# Shaping a minibinder against a zinc-finger protein

The surface this binder covers is a target helix with small nonpolar side chains set among arginines, next to a patch of strand. It belongs to a transcription factor zinc-finger domain-containing protein from Candidatus Nealsonbacteria. All structures and effects on binding described here come from prediction, not from laboratory measurement.

Target sequence: METKGEKEMEPKACEKCGRVLMDGQGVAFCPHCGGLLVAMELCLDPYIRDFVKSLWKWGIRTKMSCEGHLNHGAPYPWVDVPRGQAVRLAQLVARQNRPMLTREIENHNTWVIRPEGSWLRLIPEDRNRPLAKLQEDAVEFGKFLLELPDNWL

Starting binder, 76 residues: MESDEEIIRRFREISKRFKKALKTTTSEEDLQEAIKQFFRAFAKIMDESPDPSVVDFLLREFLRVYRIIQARRFRR

In silico complex, binder last:
Amino acid sequence: METKGEKEMEPKACEKCGRVLMDGQGVAFCPHCGGLLVAMELCLDPYIRDFVKSLWKWGIRTKMSCEGHLNHGAPYPWVDVPRGQAVRLAQLVARQNRPMLTREIENHNTWVIRPEGSWLRLIPEDRNRPLAKLQEDAVEFGKFLLELPDNWL
Amino acid sequence: MESDEEIIRRFREISKRFKKALKTTTSEEDLQEAIKQFFRAFAKIMDESPDPSVVDFLLREFLRVYRIIQARRFRR
Repeated sequence: METKGEKEMEPKACEKCGRVLMDGQGVAFCPHCGGLLVAMELCLDPYIRDFVKSLWKWGIRTKMSCEGHLNHGAPYPWVDVPRGQAVRLAQLVARQNRPMLTREIENHNTWVIRPEGSWLRLIPEDRNRPLAKLQEDAVEFGKFLLELPDNWL
Repeated sequence: MESDEEIIRRFREISKRFKKALKTTTSEEDLQEAIKQFFRAFAKIMDESPDPSVVDFLLREFLRVYRIIQARRFRR
């Protein structure tokens, strides 16, 4: 029997109406409005996009994510991850502070994992820094993680 | 069915057995299998949706043990 993850590896969103289809494999057009379905990465908040894509590169599925907001929700970026992904997520967290990474990323903040309902939430350890700096760090770290060799993790 | 205390005790024993295996295993293939089994055990318990306080413990214990794995893998 195939694993559910392999059948669900193409989440998509409609570029016309914004409807999300989590099981988008083989589906090109939104069943609601006929608009073109696009890769879900294009629906991510700009300042968390590369970070979430880096998690996907390293085999970590994600759920909700946010770049952080001053006027609602959390004033820091965050990503929710299913508990079944805990090994991969913990591996990433454990390796994030290698000297080469910290020397290449000015103002790098350590990311930590907290339980969040039925999910694991990845958040900055120092959430009191200005939101713009936390967002800048997330973008830089995400781009760096995307460029690491396949055997890094 | 299993209490929080029983889950914590069970994972501590899994961690203890794994750390012993790290010390005694000489074959790279056997080492990789032991690591894979440890990761699988952790993932299974996490997927069983334990209480948040148990999740915090499991994460802390896993990260502590993972540091030992890293030290073994990256020593030159």

The binder lays its second and third helices over the target's helical stretch from R83 to A94 and strand residues I113, R114, P115 and L120. Each variant makes swaps in the binder and is compared with the reference, the best design so far.

## Helix 3 and the neighbouring loops

Q: What follows from V to L at position 55 and D to Y at position 56?

A: The modelled interface deteriorates sharply, leaving no reliable pose. Both original residues rest on target P115, and binder D56 forms a salt bridge with target R114. Tyrosine cannot supply that charge, a plausible cost, though the swaps are not separated.

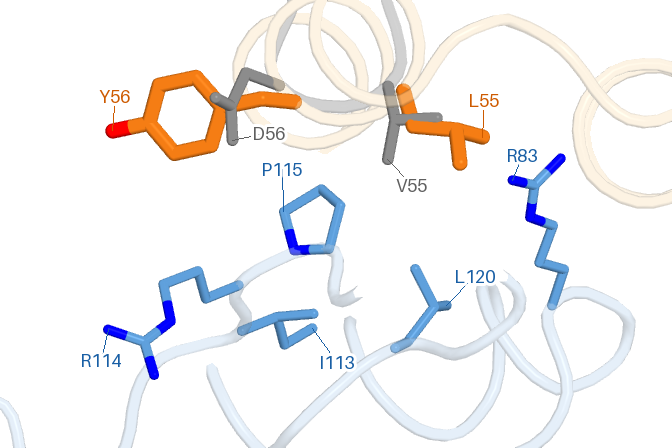
V to L at 55 and D to Y at 56 near target R114 and P115, with old side chains gray, new ones orange and target residues blue. The close-ups each come from a single predicted structure, whose polar contacts are dashed; a bond that most other predictions lack is treated as absent in the text.

Q: What about V to T at position 55 with Y to M at position 66?

A: Again the modelled interface deteriorates greatly, and the binder's placement is uncertain. Threonine brings a hydroxyl to a nonpolar contact with target P115, while methionine removes the ring lying on target Q91 and A94. Either could matter.

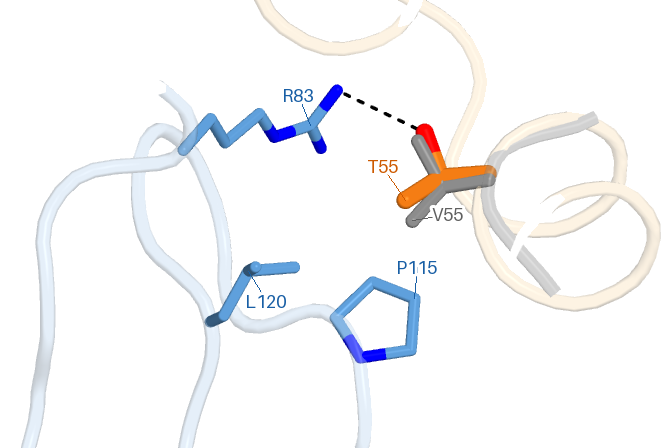
V to T at 55, with target R83, P115 and L120.

Q: How does P to D at position 50 fare with L to A at position 59?

A: A large deterioration follows, with no dependable model of the complex. In the reference, binder P50 hydrogen-bonds through its backbone to target R83, and binder L59 covers target I113. Losing proline may loosen the loop, and alanine is probably too short to cover I113.

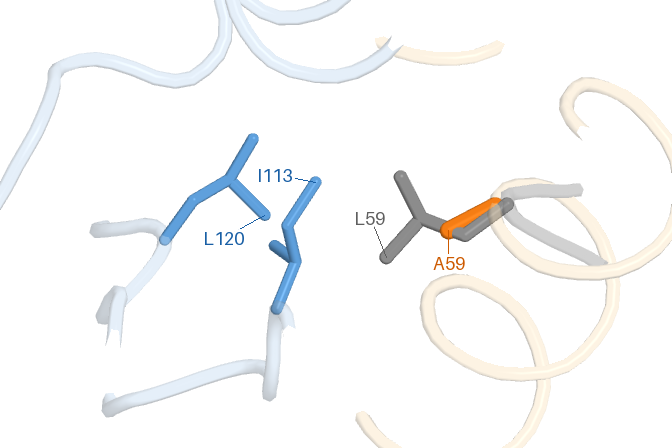
L to A at 59, laid onto the earlier pose, with target I113 and L120.

Q: What happens with M to R at position 46 and F to I at position 74?

A: The modelled interface deteriorates so far that no pose is trustworthy. Binder M46 sits against target A86 and L120, whereas F74 only grazes target R95 and R98. A charge at the nonpolar site is the likelier culprit.

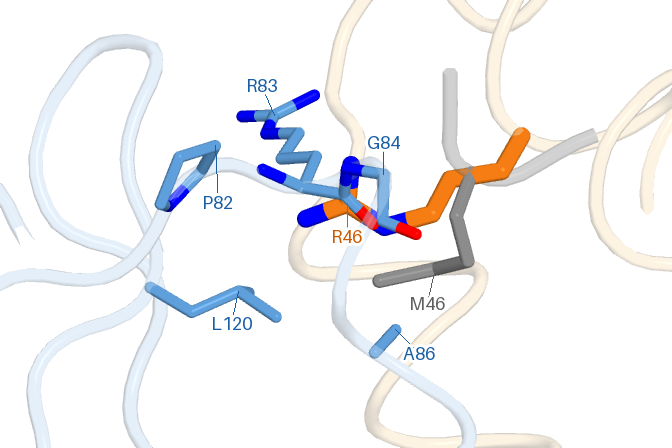
M to R at 46, laid onto the earlier pose, with target R83, A86 and L120.

## Helix 2 and the start of helix 3

Q: What comes of D to I at position 47 and V to D at position 55?

A: The modelled interface deteriorates. Binder I47 now lies on target G84, and D55 pairs with target R83 while still touching P115. However, binder F42 leaves target A86, P52 leaves P115, and the backbone hydrogen bond to R83 passes from binder P50 to M46. The salt bridge apparently fails to repay this rearrangement.

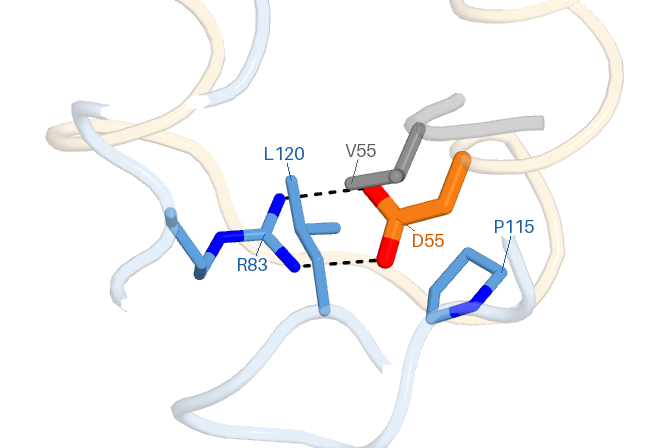
V to D at 55, with target R83, P115 and L120.

Q: And R to Q at position 12 with A to S at position 43?

A: The modelled interface is essentially unchanged, and the reference stays. Position 12, on helix 1, has no lasting target contact either way. Alanine at 43 brushes target V87, and the similarly small serine brushes G84 too.

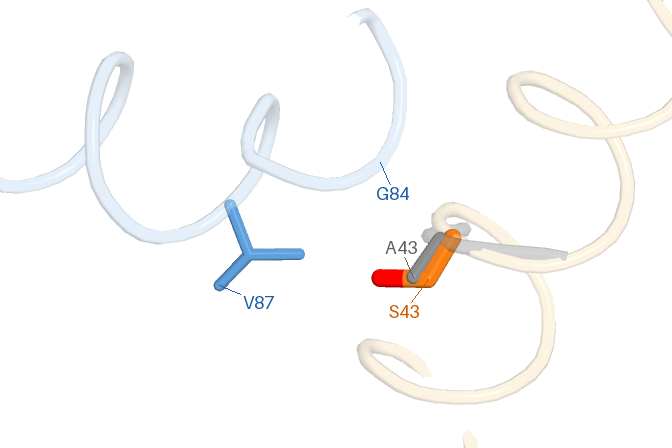
A to S at 43, with target G84 and V87.

Q: What is the effect of Q to R at position 32 and L to I at position 59?

A: The modelled interface improves, and this variant becomes the reference. Neither residue at 32 holds a target contact, and isoleucine at 59 covers target I113 as leucine did. Its branching may fit better, but the contacts do not explain the gain.

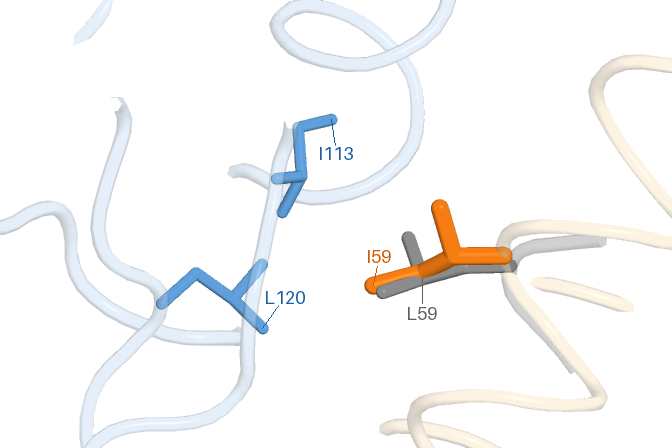
L to I at 59, with target I113 and L120.

Q: Where do F to Y at position 42 and P to L at position 52 lead?

A: They make the modelled interface deteriorate severely, with no clear pose. Binder F42 lies on target A86 and V87, whose side chains offer a hydroxyl no partner. Binder P52 touches target P115 and may also help start helix 3.

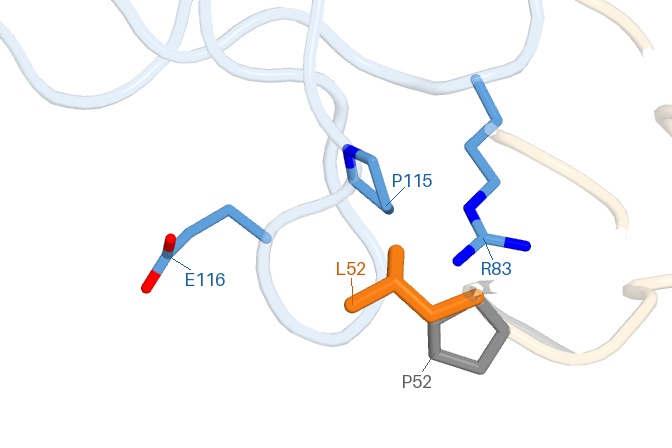
P to L at 52, laid onto the earlier pose, with target R83, P115 and E116.

## Along the target helix

Q: What do L to Q at position 63 and Y to F at position 66 do?

A: The modelled interface deteriorates heavily, and the pose becomes unreliable. Binder L63 covers target A90, V93 and A94, while Y66 lies along Q91, A94 and R95. One swap adds polarity and the other removes a hydroxyl; their effects cannot be told apart.

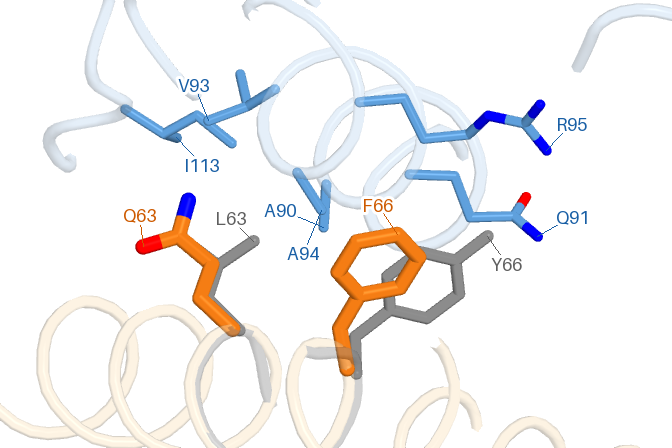
Y to F at 66 and L to Q at 63, laid onto the earlier pose, with target A90, Q91, V93 and A94.

Q: How about Y to K at position 66 with F to L at position 74?

A: Here the deterioration is large, and the model finds no convincing placement. Lysine replaces a broad ring with a flexible, positive chain near target R95, possibly trading packing for repulsion. Binder F74 has only a faint contact to lose.

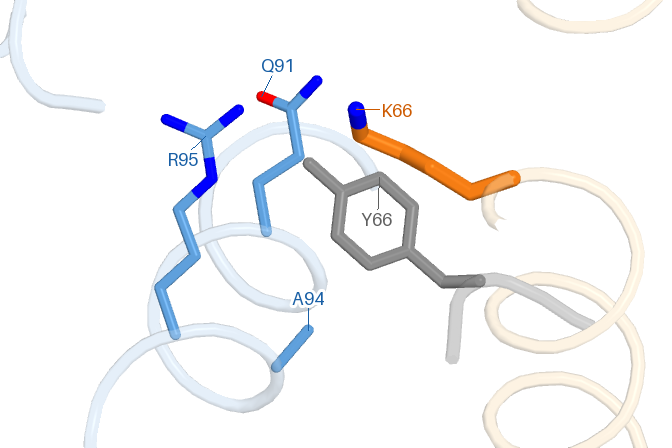
Y to K at 66, with target Q91, A94 and R95.

Q: What results from P to D at position 52 and Q to R at position 70?

A: The modelled interface deteriorates. Binder D52 keeps target P115 and gains a salt bridge to R83. At 70, arginine rests on target R95 but gives up glutamine's hydrogen bond to the A94 backbone and brings positive charge close to R95 and R98, a likely penalty. Binder F39 also loses target Q91.

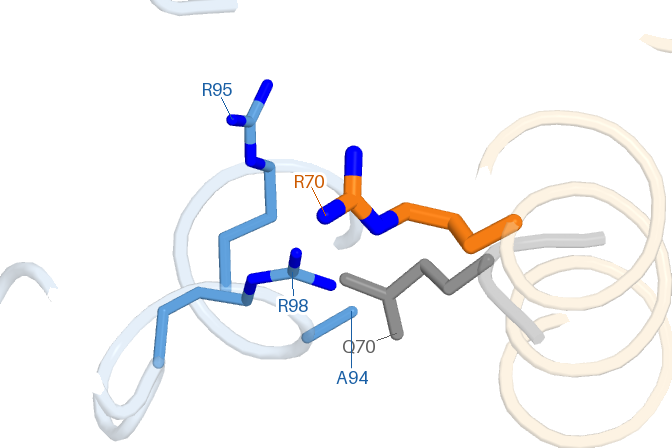
Q to R at 70, with target A94, R95 and R98.

## The arginines at either edge

Q: What happens with S to Q at position 49 and A to D at position 71?

A: These swaps improve the modelled interface and are both carried forward. Glutamine lies against target R83, which serine hardly reaches, although binder F39 loses target Q91. D71 makes no steady contact, but its charge may suit the arginines nearby. Either swap could be responsible.

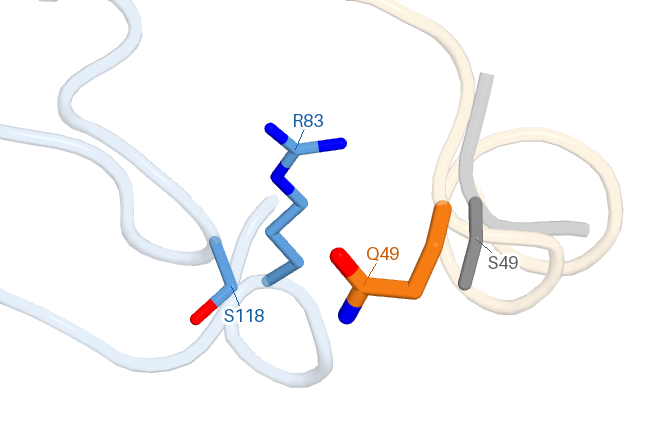
S to Q at 49, with target R83 and S118.

Q: What follows from Q to V at position 49 and L to Q at position 63?

A: A steep deterioration leaves the modelled interface without a settled pose. Valine may be too short for target R83, and glutamine again replaces leucine over target A90, V93 and A94. Its recurrence casts suspicion on Q63, though it never appears alone.

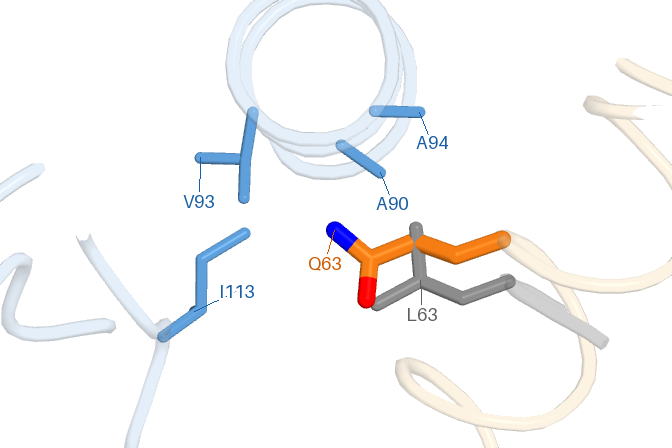
L to Q at 63, with target A90, V93, A94 and I113.

Q: How do F to D at position 39 and Q to L at position 70 fare?

A: The modelled interface improves, giving a new reference. Binder D39 keeps target V87 and hydrogen-bonds to Q91. Where Q70 now only skims the surface, leucine nestles against target A94, R95, R98 and W152, probably using the arginines' nonpolar stems. Binder I59 also gains target L120, while F62 packs against target Q91 and Y66 hydrogen-bonds to it. The swaps share the credit.

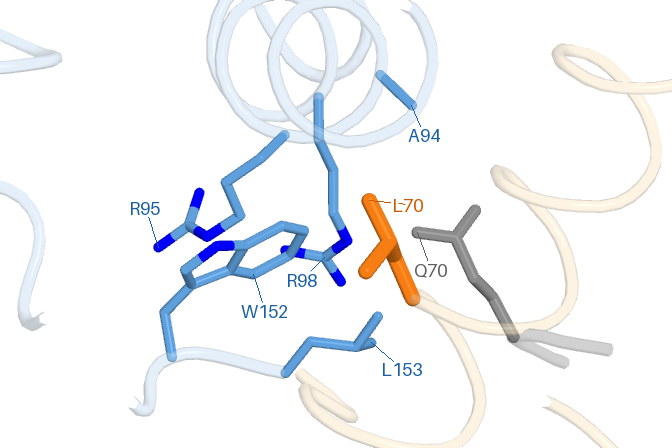
Q to L at 70, with target A94, R95, R98 and W152.

## The face of helix 3

Q: What comes of V to L at position 55 with R to L at position 67?

A: The modelled interface deteriorates, despite new contacts. Binder L55 adds target R83 and L120 to P115, and L67 settles on R98 and L101, where arginine only grazed L101. Yet binder I59 loses target L120 and F62 loses Q91, suggesting that added bulk displaces existing packing.

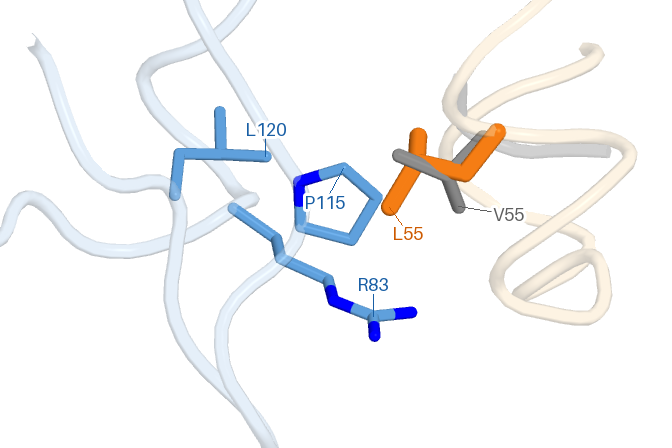
V to L at 55, with target R83, P115 and L120.

Q: What about L to E at position 63 and R to F at position 67?

A: The modelled interface holds about level, so neither swap is kept. Binder E63 gives up target A90 and V93 but retains A94 and hydrogen-bonds to N97. F67 spreads over target A94, N97 and R98, while binder I59 loses L120 and Y66 loses A94. Gains seem to offset losses, so a polar residue at 63 can be tolerated in this pairing.

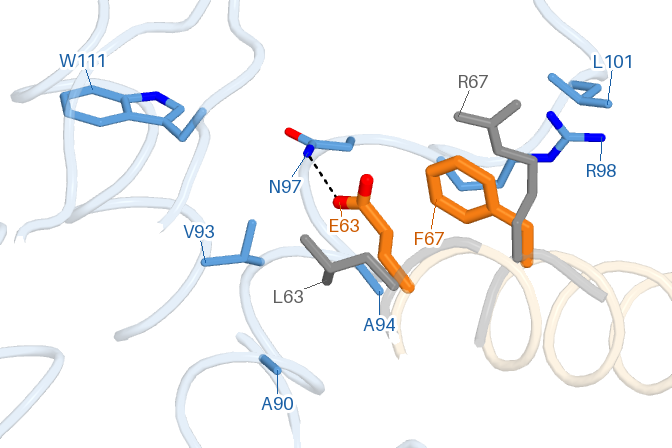
L to E at 63 and R to F at 67, with target A90, V93, A94, N97 and R98.

Q: What is the effect of D to E at position 39 and Y to W at position 66?

A: This pair makes the modelled interface deteriorate. Glutamate preserves aspartate's contacts with target V87 and Q91. Tryptophan still lies on target Q91, A94 and L153 but lacks tyrosine's hydrogen bond to Q91, the likeliest cost.

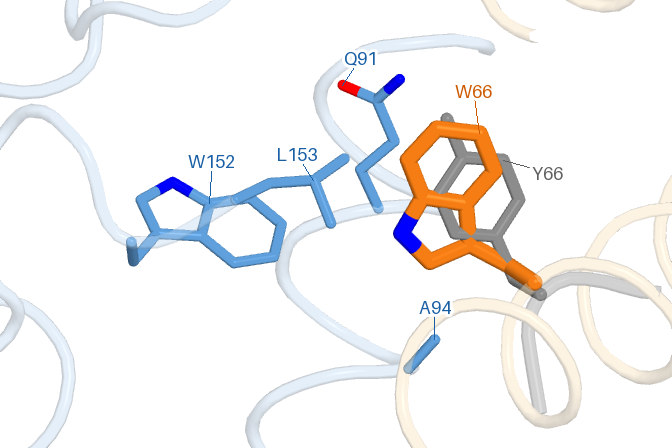
Y to W at 66, with target Q91, A94, W152 and L153.

Q: And Y to W at position 66 with L to Y at position 70?

A: The modelled interface deteriorates greatly, and the binder shifts. W66 retains only target A94, while Y70 hydrogen-bonds to that residue's backbone and lies on R98, L101 and T102. Binder D39 loses target V87 and Q91, and F42 loses A86. New contacts, including a salt bridge from binder R67 to target E125, do not compensate. The enlarged side chains probably cannot fit the earlier pose together.

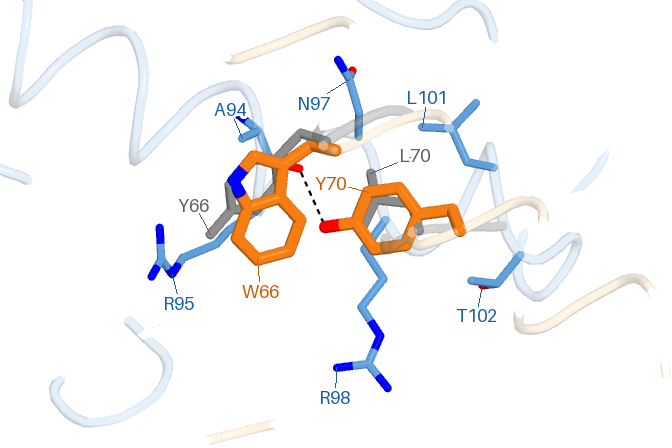
L to Y at 70 and Y to W at 66, with the old binder laid onto the new pose and target A94, R98, L101 and T102.

## What this target wants from a binder

The best design carries Q to R at 32, F to D at 39, S to Q at 49, L to I at 59, Q to L at 70 and A to D at 71. Its modelled interface improves greatly on the start and is predicted with confidence.

Final binder: MESDEEIIRRFREISKRFKKALKTTTSEEDLREAIKQFDRAFAKIMDEQPDPSVVDFLIREFLRVYRIILDRRFRR

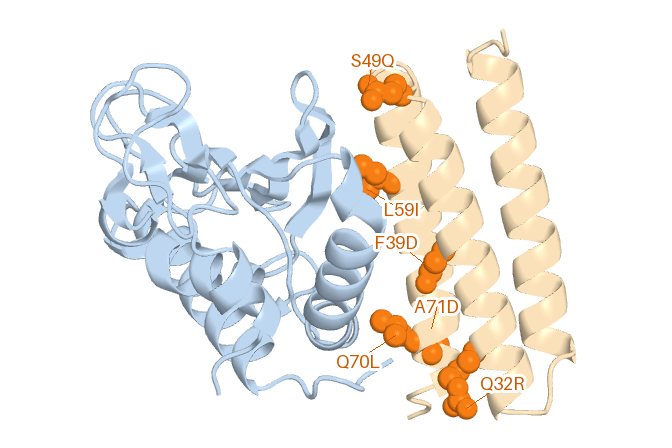
The whole final complex, with the target pale blue, the binder pale orange and changed side chains as orange spheres.

The predictions favor a nonpolar centre: binder F42 and M46 at target A86, I59 on I113 and L120, F62 on A90, and L63 on A90, V93 and A94. Compact P52 and V55 suit target P115, and binder L70 suits the site by target R95, R98 and W152.

They also favor well-placed polar partners. Binder D39 and Y66 hydrogen-bond to target Q91, and the P50 backbone to R83. Binder D56 pairs with target R114, and in the final model D71 pairs with R98.

Since swaps come in pairs, the cautions are inferences. The predictions disfavor positive charge at 46, 66 or 70, shrinking 59, glutamine at 63, extra bulk at 55, and replacing Y66, where every alternative tried belongs to a poorer variant. Above all, they favor new contacts that leave the existing packing intact.